Designing a Helical Minibinder Against a Bacterial EIIA Domain

At the heart of this site is a histidine, held on a strand and ringed by greasy side chains. The target is a PTS EIIA type-2 domain-containing protein from bacteria; in this family a conserved histidine carries a phosphoryl group during sugar uptake. Every structure below, and every gain or loss of binding, is what a computational model predicts; nothing here has been observed in an experiment.

Target sequence: MQVCDILTAHQVSVASEQEGVVRSKADALRRLAALLATGQQGVKSEDIERVLAERERLQSTGVGSGVAIPHGAMEGVERLIGAVLLCPKPIDFDAIDGAPVSILVAVIGPKRATGEHLKTLARISRLLRDETFRRRLLGASTGRAAFELIAAEEGRSVS

Starting binder sequence: NEEEEFEEFLANSEALLLRYELSEDKEKRRELARKARKLFRSFRNSEISPEAKKAAEELKEVVEEFIEEEEEQ

In silico complex, binder last:
């Protein structure tokens, strides 16, 4: 499952000054939960936020190089869903390398899909390994532009 | 307690895999792979909960697949 398979352009957001900068880890989780809830029936943003926060308390998902991958599993979710929040003004996310975070990719999935969930998280991390790609992604002015960059990185290389 | 220890094991395993996949540096990747294997050796399957045992086995299989795939190349 590619990263772009769990996203639509509506789940990708750039938190510019005009759109409202992200001010904290808690604010980032709230915004990611709202993005994840977009277009979902029977799943409330507040419940997603709680699930993300609960997982975050065990160990920060700020995995280094300005990247965080908040995630969790919950009842009422039938397939993996994703969201991307880009923070041109980086935030303190308690990342494992001590650096502020600018790229957040969140994933929520069914409780019974542990293997598939973990594979998807690993693919997100691999996609973001390339510093050049991270810089291009942070240069996107809109969520749609960022979504298209992700899709291109995964899809256009198959031509 | 054992439930908290199991949840920490899962979170630590996930974090090691994600850091491994994020790293371009070969030496860092080898270090993270060693840490993941050590973590799995220190965690023994328990007969406490079938659901927890299944989740731990699935996690272990995925982590080993991704890390072993890299070493073969």
């Amino acid at each position: 499952m590619q990263v772009c398979d769990i996203l639509t352009a509506h789940q990708v957001s750039v938190a510019s000054e005009q759109e409202g900068v992200v001010r904290s880890k808690a604010d980032a989780l709230r915004r990611l939960a709202a993005l994840l809830a977009t277009g979902q029936q029977g799943v409330k943003s507040e419940d997603i936020e709680r699930v993300l926060a609960e997982r975050e308390r065990l160990q920060s998902t700020g995995v280094g190089s300005g990247v965080a991958i908040p995630h969790g599993a919950m009842e009422g979710v039938e397939r993996l869903i994703g969201a991307v929040l880009l923070c041109p003004k980086p935030i303190d996310f308690d990342a494992i390398d001590g650096a502020p975070v600018s790229i957040l990719v969140a994933v929520i999935g069914p409780k019974r899909a542990t293997g598939e969930h973990l594979k998807t998280l690993a693919r997100i991390s691999r996609l973001l390994r390339d510093e050049t790609f991270r810089r291009r992604l942070l240069g996107a002015s809109t969520g749609r532009a960022a979504f298209e960059l992700i899709a291109a990185e995964e899809g256009r290389s198959v031509s | 307690n054992e439930e908290e220890e199991f949840e920490e094991f899962l979170a630590n395993s996930e974090a090691l895999l994600l850091r491994y996949e994020l790293s371009e540096d070969k030496e860092k990747r080898r270090e993270l792979a060693r840490k993941a294997r050590k973590l799995f050796r220190s965690f023994r399957n328990s007969e406490i909960s079938p659901e927890a045992k299944k989740a731990a086995e699935e996690l272990k299989e995925v982590v080993e697949e991704f890390i072993e795939e890299e070493e073969e190349q």

The histidine is H71. Near it lie V63 and I69 in loops and L118, L121 and A122 on a helix. That same helix carries S125 and two arginines, R126 and R129, so the site pairs a greasy centre with a positively charged end. The binder is a 73-residue minibinder of three helices. Helix 1 does most of the work: L17, L18 and L22 cover the greasy surface, while E14 and E21 face basic residues. Helix 3 adds L59, V62 and F66 along L118, K119 and A122. Each candidate below is compared with the parent sequence, the best design up to that point.

1. The first candidate carries Y20->D, on helix 1. In the parent sequence, Y20 makes only a slight contact with the target's R129. The binder with Y20->D is predicted to underperform the parent sequence by a wide margin, so the parent is kept. With D20 the model no longer settles on a trustworthy placement of the binder. The lost contact is too small to account for this, so the cause stays open.

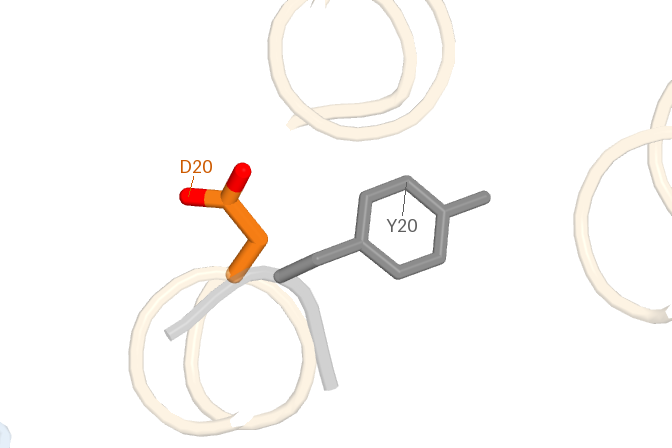
Close-up of Y20->D, with the old side chain gray and the new one orange; target residues, blue in these close-ups, are too far away to be drawn. These views use one predicted model apiece and draw its polar contacts as dashes; the text counts only contacts that most of the models share.

2. Next comes V62->F, on helix 3, where V62 rests against the target's L118 and K119. Applied to the parent sequence, V62->F is predicted to disfavor binding, and the parent is retained. F62 still meets L118 and K119 and adds A122, but the binder's E14 loses its packing against L118. A likely reason is size: the bulkier ring may crowd a place that valine fills neatly.

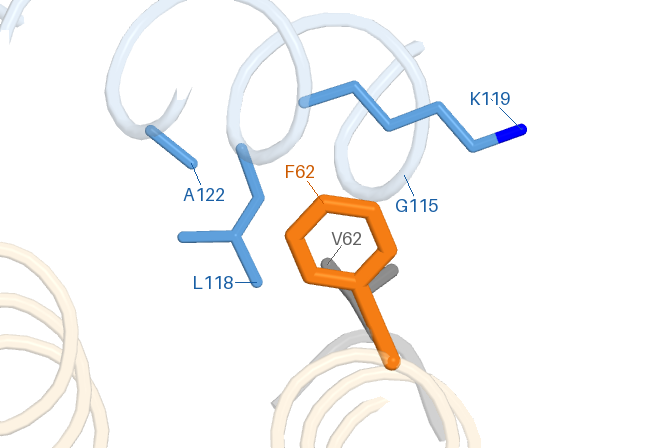
Close-up of V62->F beside the target's G115, L118, K119 and A122.

3. R29->D falls on helix 2. R29 sits close to the target's R129, positive beside positive, so a reader might expect a negative residue to do well here. Engagement of the target by the R29->D variant is predicted to wane severely, and the parent stays in place. D29 finds no lasting contact of its own. Elsewhere the binder's F66 reaches R126, E69 forms a salt bridge with R126, and E70 forms one with R129. These gains make the result more puzzling, and the contacts do not explain it.

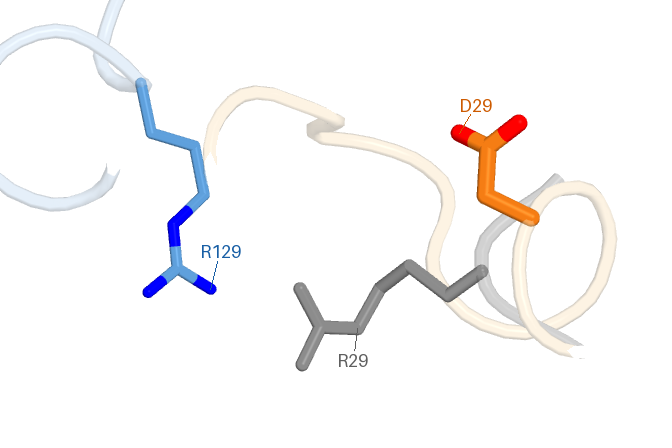
Close-up of R29->D near the target's R129.

4. L18->H changes the middle of helix 1. L18 nestles among the target's V63, I69, L121 and S125, and its backbone hydrogen-bonds to S125. What L18->H does to binding, by the model's estimate, is weaken it greatly; the parent sequence stands. H18 keeps V63 and L121 and hydrogen-bonds to S125, but contact with I69 is gone. Nearby, E21 loses its salt bridge with R129 and L22 its backbone hydrogen bond to S125. The probable reason is polarity: histidine is a poorer match than leucine for greasy surroundings.

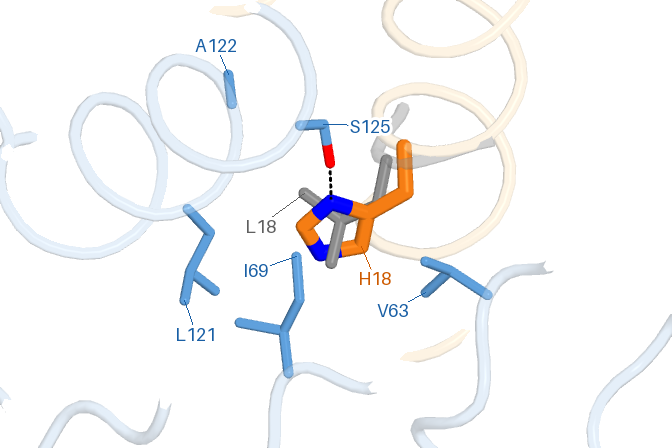
Close-up of L18->H among the target's V63, I69, L121, A122 and S125.

5. E58->R reverses a charge on helix 3, where E58 leans on the target's T114. In the event of E58->R, affinity for the target will probably stay put, and the parent is not replaced. R58 has only a faint contact with G115. Meanwhile the backbone of S23 hydrogen-bonds to R129, R29 packs against R129, and E70 forms a salt bridge with it. This position appears to make no strong demand on charge, perhaps because its own contacts are so modest.

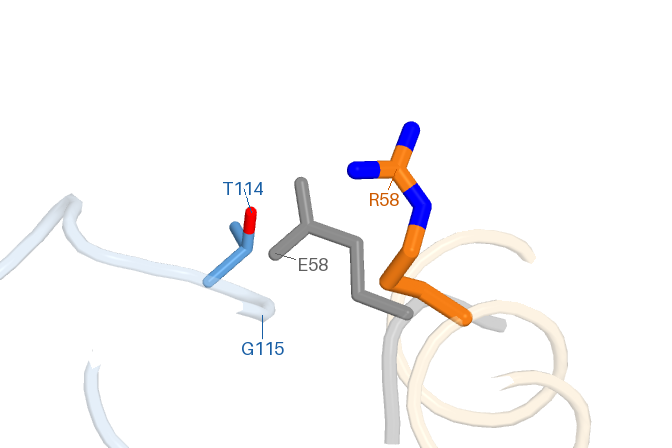
Close-up of E58->R near the target's T114 and G115.

6. R19->F is another helix 1 candidate. R19 lies along the target's V63 and I96. Here's what R19->F is predicted to do to this binder: it lowers affinity, and the parent carries on. F19 touches the same two residues, and E65 even gains a salt bridge with K119, so the contacts do not show where the loss arises. One cautious inference is that a charged side chain suits this spot better than a greasy aromatic one.

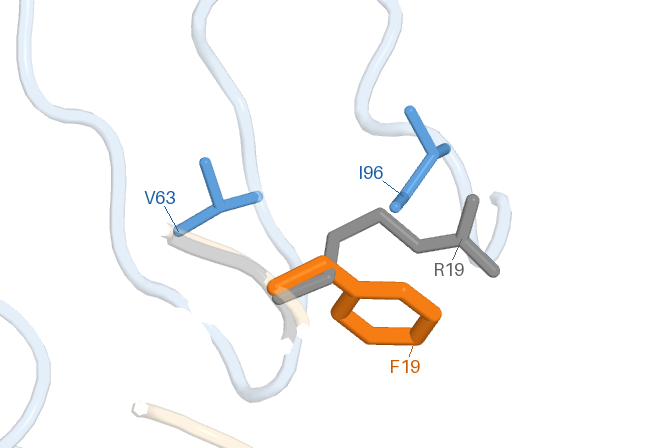
Close-up of R19->F beside the target's V63 and I96.

7. This candidate joins two substitutions, R29->D/L59->F. R29 again sits near the target's R129, like charge beside like, and L59 on helix 3 packs against L118. The binder with R29->D/L59->F is predicted to underperform the parent sequence by a wide margin, and it is set aside. D29 makes no steady contact, while F59 still meets L118. L22 loses its contact with G64 and its backbone hydrogen bond to S125. Since R29->D alone was just as damaging a prediction, the pair says little about F59.

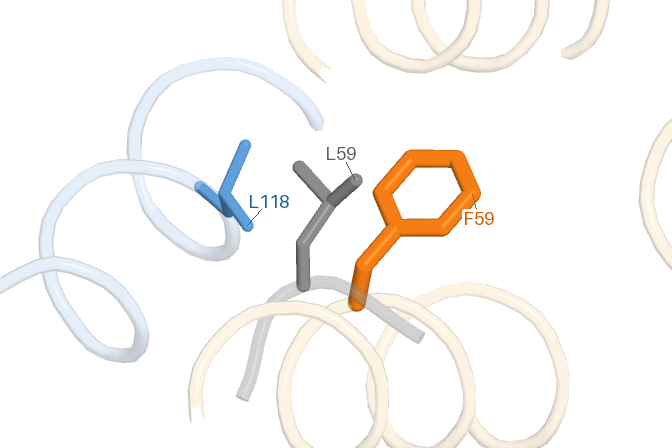
Close-up of L59->F, one of the paired substitutions, beside the target's L118.

8. E14->H touches the centre of the site. E14 forms a salt bridge with the target's R55, hydrogen-bonds to H71 and packs against L118. Applied to the parent sequence, E14->H is predicted to be binding-neutral, so the parent is unchanged. H14 gives up the salt bridge, keeps the hydrogen bond to H71 and the contact with L118, and adds L121. The extra packing may offset the lost charge pairing, since histidine can serve both polar and greasy neighbours.

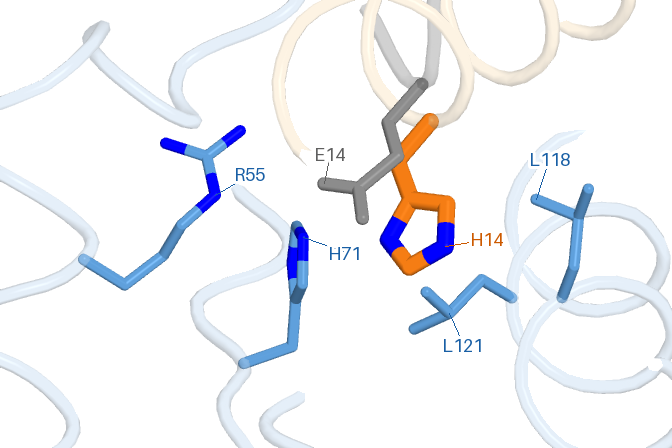
Close-up of E14->H near the target's R55, H71, L118 and L121.

9. L22->F enlarges a greasy residue near the end of helix 1. L22 packs among the target's V63, G64, V67 and L128, with a backbone hydrogen bond to S125. Engagement of the target by the L22->F variant is predicted to persist about unchanged, and the parent is kept. F22 holds all of these contacts and adds S65 and R129. In exchange, L18 and E21 no longer pack against S125, and E21 loses its salt bridge with R129. The larger ring's gains may simply be cancelled by its neighbours' losses.

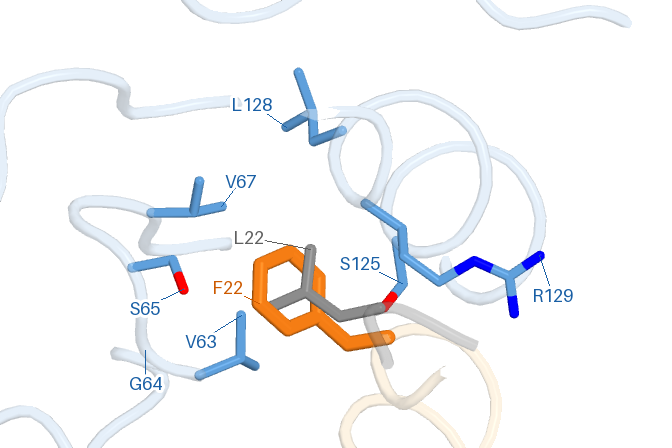
Close-up of L22->F with the target's V63, G64, S65, V67, S125, L128 and R129.

10. E65->R is a second charge reversal on helix 3. E65 only grazes the target's K119. What E65->R does to binding, according to the model, is leave it about as it is; the parent remains. R65 now sits near K119 with the same charge, which should be unfavorable, but E69 gains a salt bridge with R126. That new attraction may make up for the repulsion.

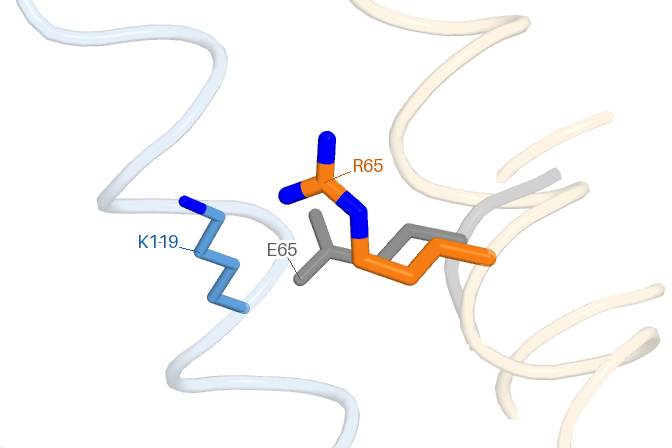
Close-up of E65->R near the target's K119.

11. E21->P comes near the end of helix 1. E21 packs against the target's A122 and S125, forms salt bridges with R126 and R129, and hydrogen-bonds to R129 through its backbone. In the event of E21->P, affinity for the target will probably decrease sharply, so the parent holds. P21 still contacts A122, S125 and R126 and keeps the backbone hydrogen bond, but both salt bridges are gone. The likeliest reason is that proline fits poorly within a helix, and this helix carries most of the interface.

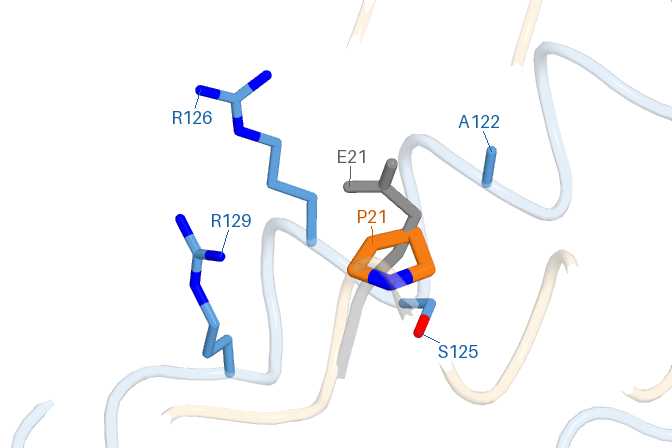
Close-up of E21->P beside the target's A122, S125, R126 and R129.

12. L18->M returns to the greasy centre, where L18 meets the target's V63, I69, L121 and S125 and its backbone hydrogen-bonds to S125. Here's what L18->M is predicted to do to this binder: it raises affinity, and this candidate becomes the parent sequence. M18 keeps V63, I69 and L121 and adds H71, though it gives up S125. E14 gains L121, L59 gains T114, and E70 gains a salt bridge with R129. Methionine is greasy like leucine but longer and unbranched at its end, which may help it reach H71.

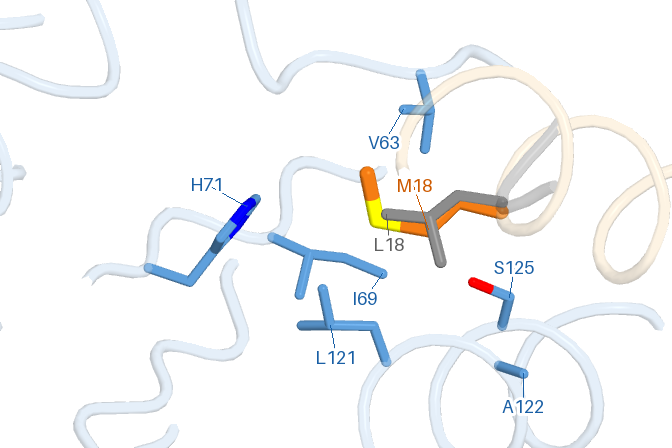
Close-up of L18->M among the target's V63, I69, H71, L121, A122 and S125.

13. On the new parent, E21->K reverses the charge at position 21. E21 here packs against the target's A122, S125 and R126, with salt bridges to R126 and R129 and a backbone hydrogen bond to R129. The binder with E21->K is predicted to match the parent sequence, which is therefore retained. K21 keeps the packing and the backbone bond, yet now sets positive charge beside both arginines. The inference is that charge pairing at this position contributes less than its two salt bridges suggest.

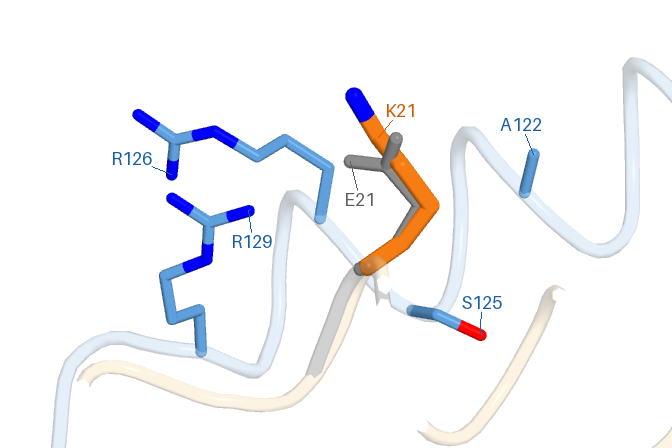
Close-up of E21->K beside the target's A122, S125, R126 and R129.

14. L59->I makes a small change on helix 3, where L59 now packs against the target's T114 and L118. Applied to the parent sequence, L59->I is predicted to favor binding, and it is carried forward as the new parent. I59 keeps T114 but not L118. L10 picks up T114, while E58 loses its packing and its side-chain hydrogen bond to the backbone of G115. The contacts shrink overall, so they do not explain the gain.

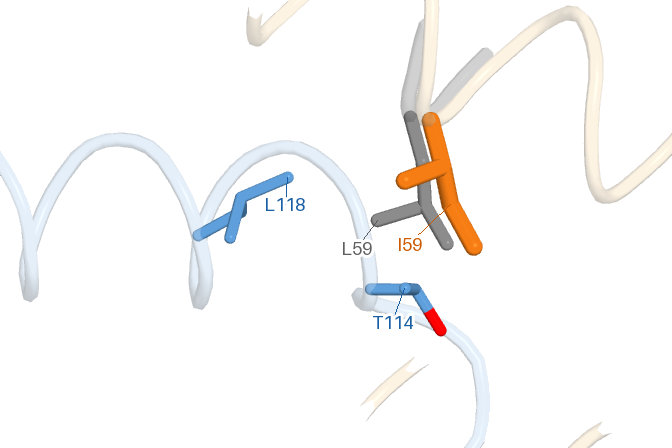
Close-up of L59->I near the target's T114 and L118.

15. R19->E/E69->V pairs two substitutions. R19 lies against the target's V63 and I96, and E69 has only a slight contact with R126. Engagement of the target by the R19->E/E69->V variant is predicted to persist about unchanged, so the parent stays. E19 keeps I96 alone, and V69 touches nothing steadily. E65 gains a salt bridge with K119, while N12 loses its side-chain hydrogen bond to Q59. Gains and losses may balance, but neither substitution can be judged separately.

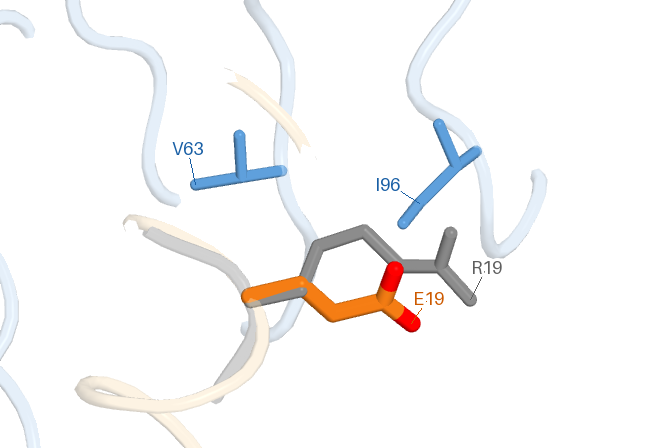
Close-up of R19->E, one of the paired substitutions, near the target's V63 and I96.

16. E21->F/F66->L alters helices 1 and 3 together. E21 has the packing, salt bridges and backbone hydrogen bond described for candidate 13, and F66 packs against the target's K119 and A122. What E21->F/F66->L is predicted to do to binding is strengthen it, and the pair is adopted. F21 keeps A122, S125, R126 and the backbone bond to R129, without the salt bridges; L66 keeps only K119. The backbones of M18 and S23 gain hydrogen bonds to S125 and R129. An aromatic ring can pair well with arginine, which may help at position 21, but the credit cannot be divided.

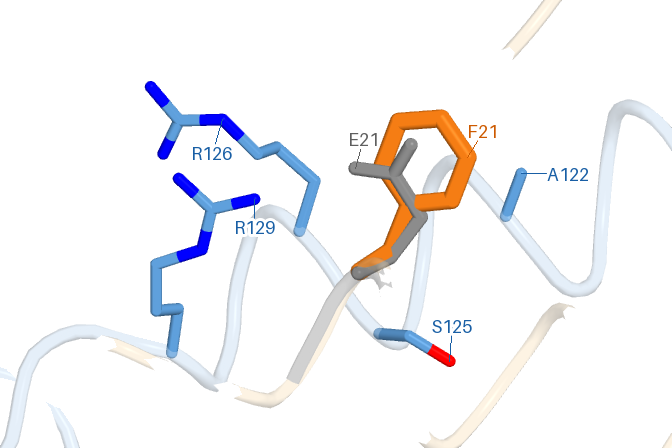
Close-up of E21->F, one of the paired substitutions, beside the target's A122, S125, R126 and R129.

The best design overall is this last one, carrying L18->M, L59->I, E21->F and F66->L. Its binding is predicted to be far stronger than the starting binder's.

Final binder sequence: NEEEEFEEFLANSEALLMRYFLSEDKEKRRELARKARKLFRSFRNSEISPEAKKAAEEIKEVVEELIEEEEEQ

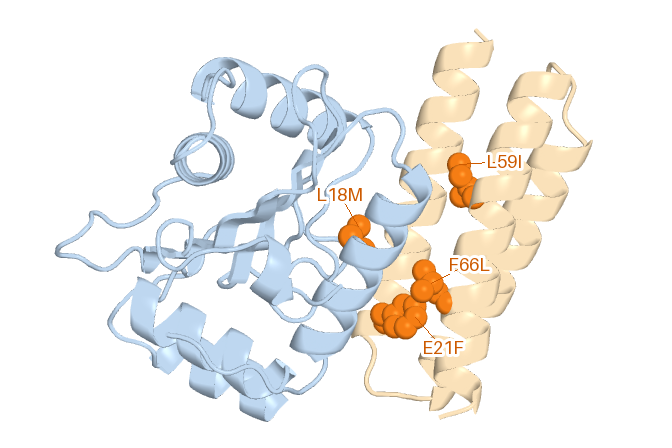
The whole final complex, with the target pale blue, the binder pale orange, and the side chains that differ from the start shown as orange spheres.

What does this target want from a binder? Above all, the predictions favor a greasy helix 1 over V63, I69, L121 and A122. Position 18 carries much of this: methionine is preferred to leucine, and polar histidine is to be avoided. Position 22 also calls for a greasy side chain, and leucine and phenylalanine serve about equally. Position 17, never varied, keeps its leucine against L118 and A122. Beside them, position 14 needs a side chain that can hydrogen-bond to H71, and glutamate or histidine will do.

Toward R126 and R129, the lesson is subtler than "add negative charge". Position 21 tolerates lysine and accepts phenylalanine, at least alongside F66->L, but proline should be avoided. R29 is best kept despite its nearness to R129, and Y20 is best kept too, though the contacts explain neither preference.

On helix 3, the predictions favor compact greasy residues: isoleucine at 59 and valine, not phenylalanine, at 62. Leucine at 66 is acceptable in the company of F21. Positions 58 and 65 tolerate either charge. At position 19, arginine is the safe choice and phenylalanine a poor one; glutamate has been seen only in a neutral pair. The broader habit worth learning is to fit the greasy centre first, and to treat a tally of contacts as a clue, never as a verdict.